Client: The target is a bacterial 3-oxoacyl-ACP reductase: MTASHPRTALILGASRGLGLALVEEYLHRDWHVVATVRGETPAALSRLAAASEGRLRVERADIARGSDIDALRRTLDGIAFDLVFVNAGVMTQTRDANGATISDEEFAHVMATNVLGPMRVLEAFESLVPRSGTLSVMSSGLGSIENNVDGAWTVYRASKSALNQMLRSFANVRKGDPRAVLAIAPGWVRTDMGGADAALSVEESIPRVVDVIEAHRGKAGAHYVNYQGQILPW

The starting design is a 72-residue minibinder: SIDFEELVENNPEFKEFYEMYKKFLKEAEEMDKREFDEALAEFLAEAQQRFRENGLLSPGVAKEFLEYIANS

Where does it sit?

Consultant: Its third helix lies across a site made mostly of loops, passing the target's Trp153, Leu142, Ser140 and Asn147, while its second helix rests against the target's Trp188. Nothing here is measured: the structures and all changes in binding are model predictions.

Client: What does L40P do? The binder's Leu40, in helix 3, leans on the target's Trp153.

Consultant: Predicted binding is far weaker, and the model cannot place the mutant reliably. Proline lacks the backbone NH that a helix needs, so it probably distorts the main binding helix.

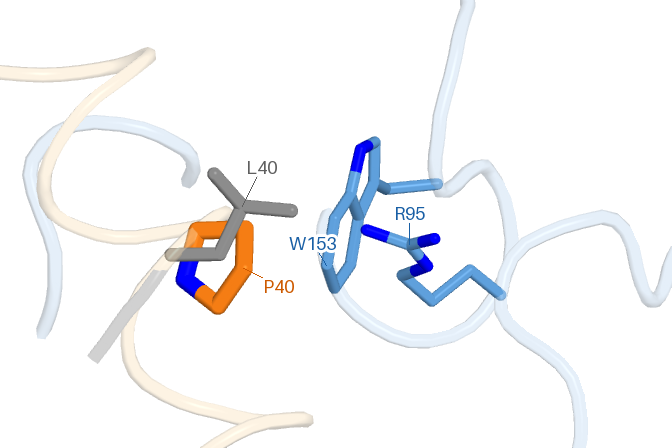
L40P beside target Arg95 and Trp153, with the old side chain gray, the new one orange and target residues blue. Throughout, dashed lines are the polar contacts of just the one model drawn; the text follows the consensus of the predictions, so the two can differ.

Client: And L40E, replacing that same leucine against Trp153?

Consultant: This mutant is more likely to bind, by the model, and becomes the incumbent, the design to beat. Glu40 still touches Trp153 and also forms a salt bridge with the target's Arg95. Glutamate plausibly suits a spot where its stem can meet a ring and its tip a positive charge.

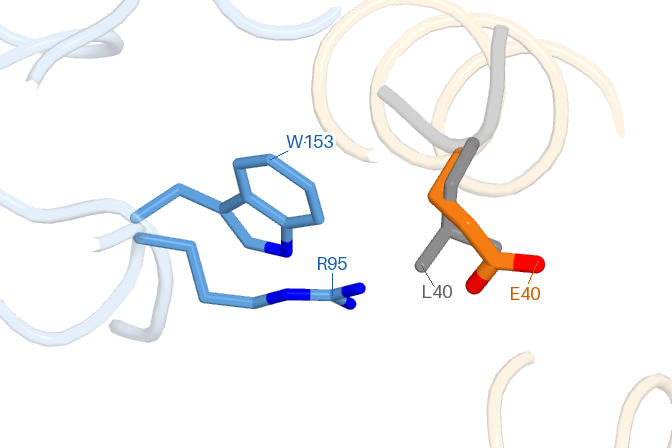
L40E with target Arg95 and Trp153.

Client: The binder's Gln48, in helix 3, hydrogen-bonds to the backbone of the target's Asn147. What about Q48E?

Consultant: Predicted binding is stronger, so Glu48 joins Glu40 in the incumbent. It forms a salt bridge with the target's Arg157, which apparently outweighs having the target's negative Asp150 nearby.

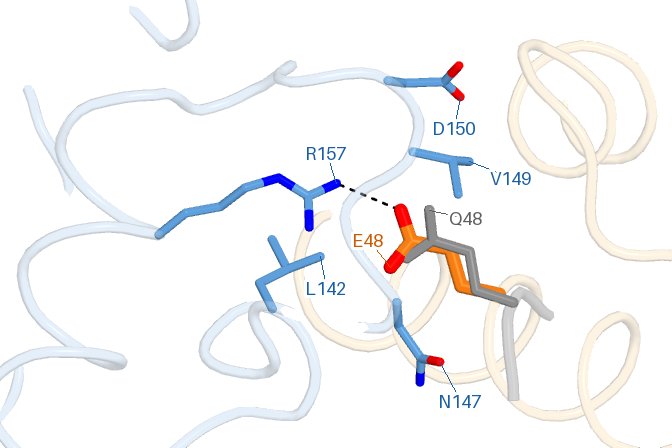
Q48E with target Asn147, Asp150 and Arg157.

Client: R52H changes a helix 3 arginine that lies against the target's Glu146 and pairs with its charge.

Consultant: By the model, the mutant is much less likely to bind, and no dependable placement emerges. Histidine is shorter and mostly neutral, so it presumably cannot match arginine's reach or charge.

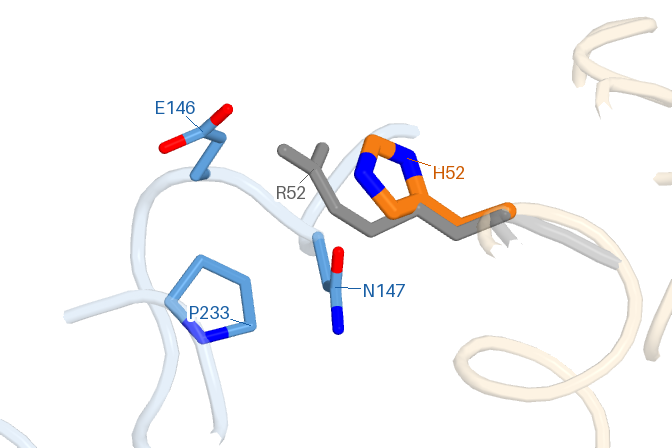
R52H overlaid on the earlier design's pose, with target Glu146, Asn147 and Pro233.

Client: What about K63E? The binder's Lys63, in helix 4, has no consistent contact with the target.

Consultant: Predicted binding is far weaker, with the binder's position left uncertain. Lost contacts cannot explain that. Repulsion from the target's Asp150 is possible, but only a guess.

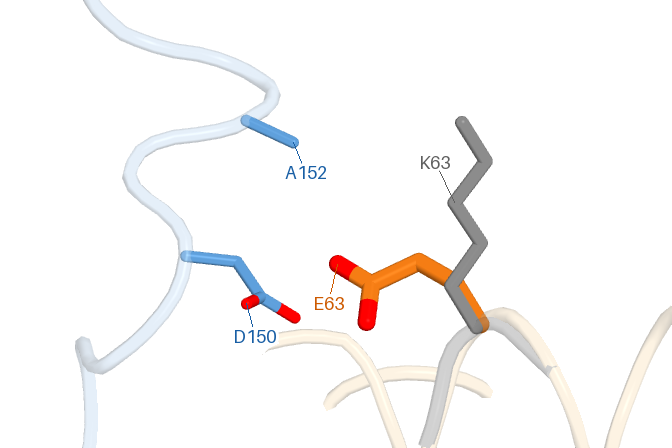
K63E overlaid on the earlier design's pose, with target Asp150 and Ala152.

Client: Back at the binder's Arg52, salt-bridged to Glu146, how does R52Y fare?

Consultant: It too is far less likely to bind, by the model, and yields no trustworthy complex. With both ring replacements faring badly, I infer that this spot favors a long, flexible, positive side chain. The incumbent keeps Arg52.

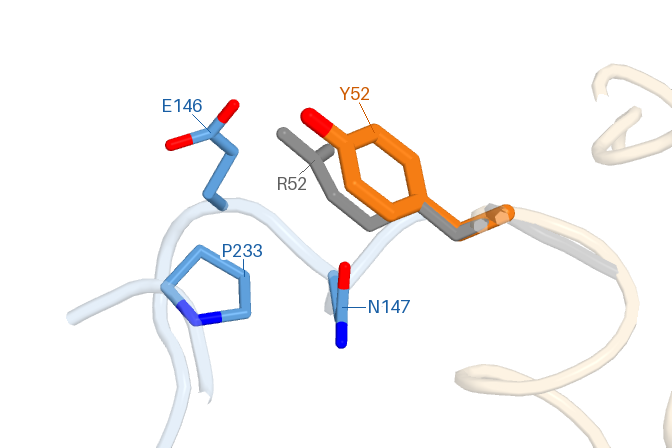
R52Y overlaid on the earlier design's pose, with target Glu146, Asn147 and Pro233.

Client: E38F replaces a helix 3 glutamate that forms a salt bridge with the target's Arg16.

Consultant: Predicted binding strengthens, and Phe38 is carried forward. The ring nestles against the target's Gly89, Val90, Met91 and Tyr156. Covering that largely nonpolar patch is probably worth more than the ion pair, for which water competes.

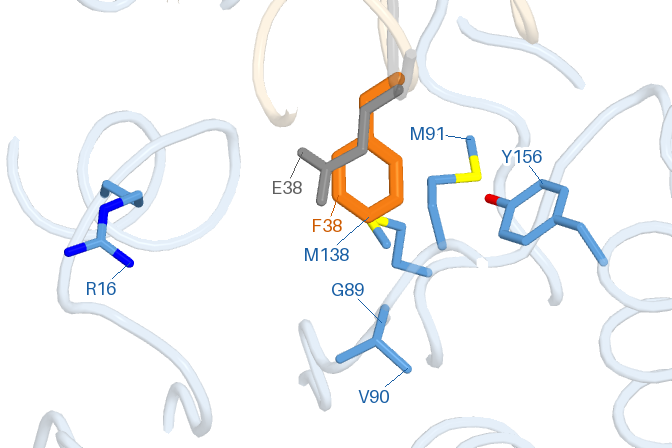
E38F with target Arg16, Gly89, Val90, Met91 and Tyr156.

Client: And Q49F? The binder's Gln49, in helix 3, hydrogen-bonds to the target's Asn147 and touches Leu232.

Consultant: Predicted binding is about the same, so Gln49 stays. Phe49 rests on the target's Gln230 and Leu232, but the bond to Asn147 goes, as do neighboring bonds to Tyr227 and Gln230. Added packing may just offset those losses.

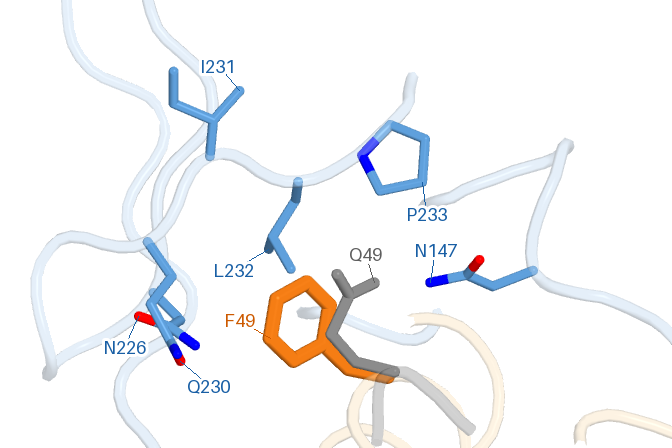
Q49F with target Asn147, Gln230 and Leu232.

Client: The binder's Lys33, early in helix 3, hydrogen-bonds to the backbone of the target's Gln93. What happens with K33N?

Consultant: The mutant is about as likely to bind, by the model, and is not kept. Asn33 makes no lasting contact, which suggests that the lysine's bond contributes little.

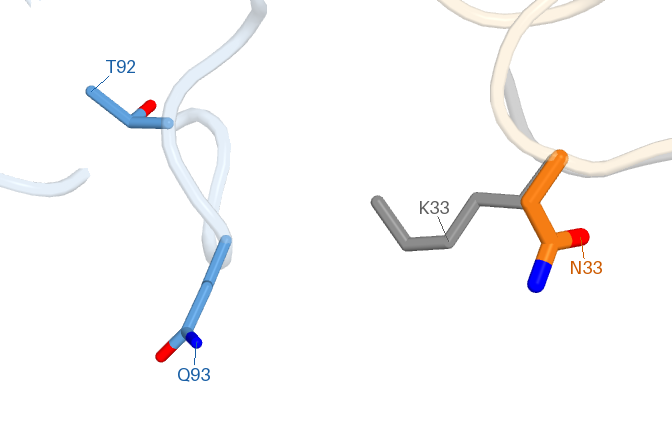
K33N with target Thr92 and Gln93.

Client: R34L/E48P changes helix 3 twice. Arg34 bonds to the backbone of the target's Gly89, close to the like-charged Arg16, and Glu48 pairs with Arg157.

Consultant: Predicted binding is much weaker, and the binder shifts. Leu34 meets the target's Met91, Thr94, Arg95 and Trp153, Pro48 touches Val149, and the binder's Phe38 leaves Gly89 and Val90. A proline that disturbs the helix and removes a salt bridge is a plausible culprit, but neither substitution appears alone.

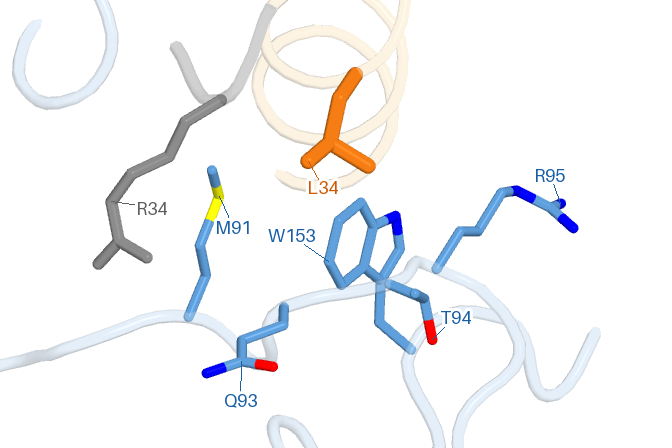
R34L, with the old binder overlaid on the new pose, beside target Met91, Thr94, Arg95 and Trp153.

Client: What about E27Q/Q49D? The binder's Glu27, in helix 2, touches the target's Trp188 and pairs with Arg190, near the negative Asp197. Gln49 contacts Asn147 and Leu232.

Consultant: There is no real change in predicted binding, and the incumbent stands. Gln27 hydrogen-bonds to Arg190, while Asp49 keeps both of glutamine's partners. The binder's Arg52 loses its salt bridge, so its value may go beyond that pairing. The substitutions could each be harmless or could cancel out.

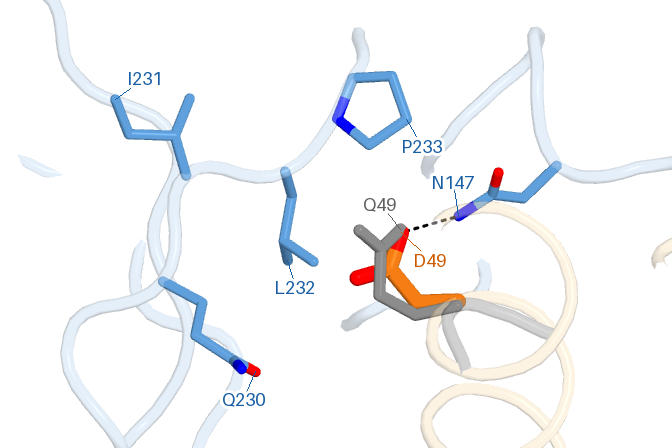
Q49D with target Asn147, Gln230 and Leu232.

Client: In E53Q/K63E, the binder's Glu53, in helix 3, starts out hydrogen-bonded to the target's Gln230, and Lys63 only grazes Asp150.

Consultant: The model makes this mutant more likely to bind, and both substitutions enter the incumbent. Gln53 keeps the bond to Gln230. Glu63, though near Asp150, forms a salt bridge with the target's Arg95, while the binder's Asp37 loses its own. K63E alone fared very badly before Phe38 was present, so its effect seems to depend on context, and neither substitution can take sole credit.

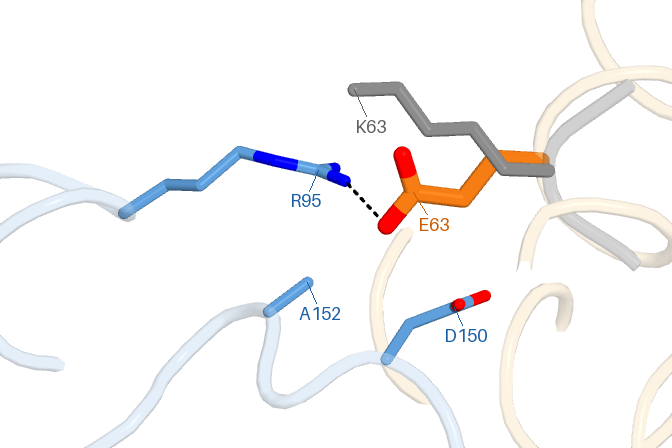
K63E with target Arg95, Asp150 and Ala152.

Client: Then D37V? The binder's Asp37, in helix 3, sits against the target's Met91 and Trp153.

Consultant: Predicted binding weakens, so Asp37 stays. Val37 touches the same residues, while the binder's Lys33 and Glu42 lose hydrogen bonds to the target's backbone. The contacts give no clear explanation, though valine's branched side chain is a poor fit for helices.

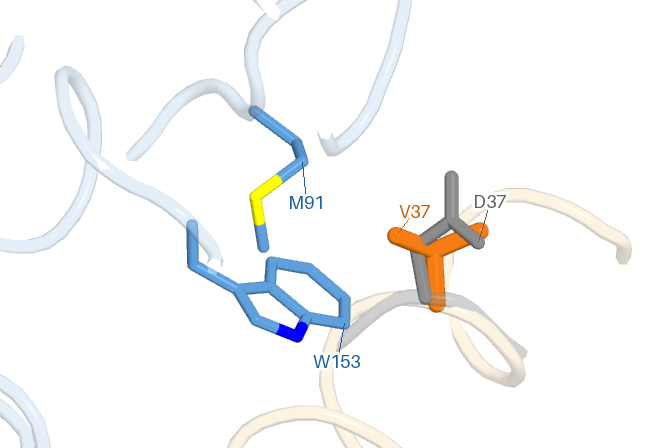
D37V with target Met91 and Trp153.

Client: E35D shortens a helix 3 glutamate that has no regular partner on the target.

Consultant: Predicted binding is essentially unchanged, and the substitution is dropped. Asp35 does gain a salt bridge with the target's Arg16. As position 38 also suggested, pairing with that arginine seems to be worth little.

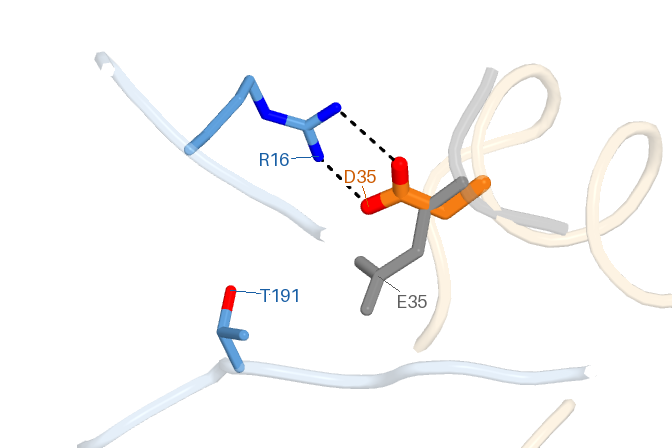
E35D with target Arg16 and Thr191.

Client: E27R reverses the charge of the binder residue that touches Trp188 and pairs with Arg190.

Consultant: By the model, it is neither more nor less likely to bind, and Glu27 remains. Arg27 lies against the target's Arg190 despite their like charges, and the binder's Lys23 loses contact with Trp188. Charge at position 27 appears to matter little.

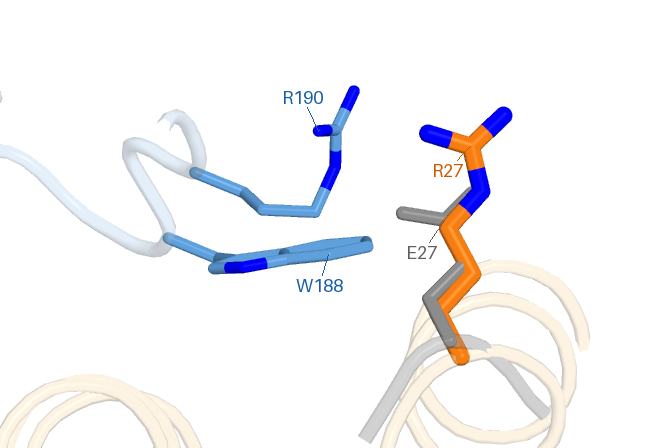
E27R with target Trp188 and Arg190.

Client: What of A45Y/G60N? The binder's Ala45, in helix 3, fits against the target's Gly141 and Leu142. Gly60, in a loop, bonds through its backbone to Asp150.

Consultant: Predicted binding is far weaker, and the model finds no convincing arrangement. Tyrosine may be too large for alanine's space, or the loop may need glycine's flexibility. The two effects cannot be separated here.

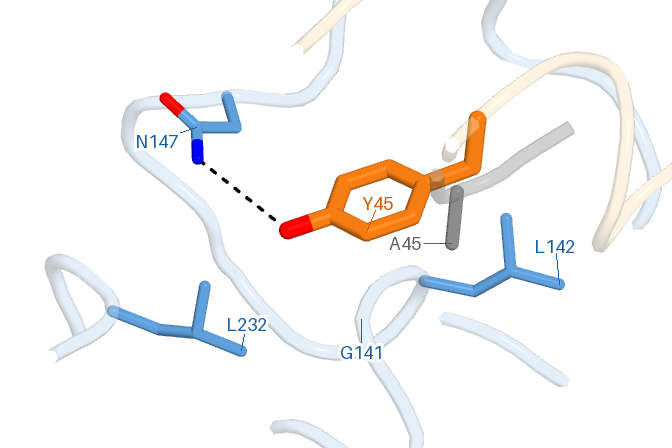
A45Y with target Gly141, Leu142, Asn147 and Leu232.

Client: And Q49L, at the binder glutamine that bonds to Asn147 and touches Leu232?

Consultant: Predicted binding holds level, leaving the incumbent in place. Leu49 contacts the target's Gln230 and Leu232 but cannot bond to Asn147, and the binder's Gln53 loses its bond to Gln230. Position 49 seems to accept polar and nonpolar side chains alike.

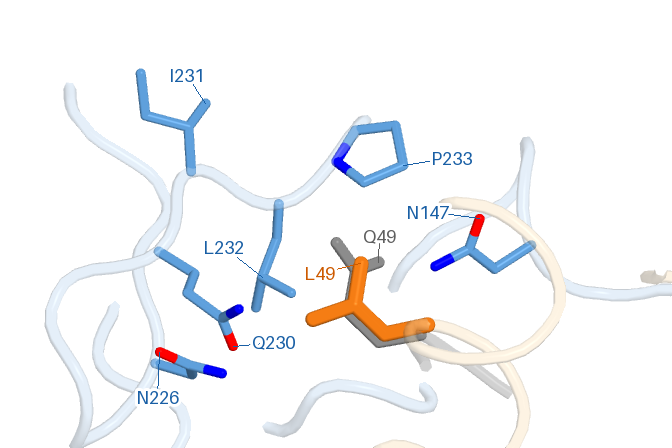
Q49L with target Asn147, Gln230 and Leu232.

Client: Which design comes out best overall?

Consultant: E38F/L40E/Q48E/E53Q/K63E, which has a confidently modelled interface and far stronger predicted binding than the start: SIDFEELVENNPEFKEFYEMYKKFLKEAEEMDKREFDFAEAEFLAEAEQRFRQNGLLSPGVAEEFLEYIANS

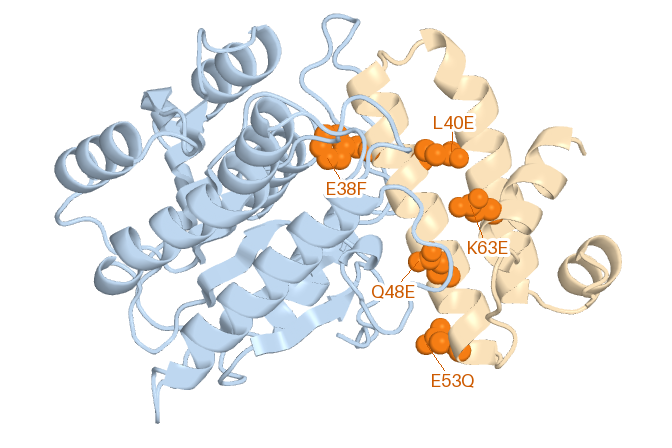
The whole final complex, with the target pale blue, the binder pale orange and side chains that differ from the start as orange spheres.

Client: So what does this target want from a binder?

Consultant: The predictions favor an unbroken helix 3 with an aromatic ring at 38 against the target's Val90, Met91 and Tyr156, an acid at 48 for Arg157, and arginine at 52 beside Glu146 and Asn147. They prefer aspartate to valine at 37. They also favor an acid near the target's Arg95: Glu40 helps on arrival, although Glu63, introduced with Gln53, holds that salt bridge in the final model.

The binder's Glu42 bonds to the target's Ser140, and its Phe24 and Phe43 cover Trp188, but their importance is untested. Positions 27, 33, 35 and 49 tolerate the changes tried, without gain. The predictions argue against proline in helix 3, histidine or tyrosine at 52, and enlarging Ala45 and Gly60 together.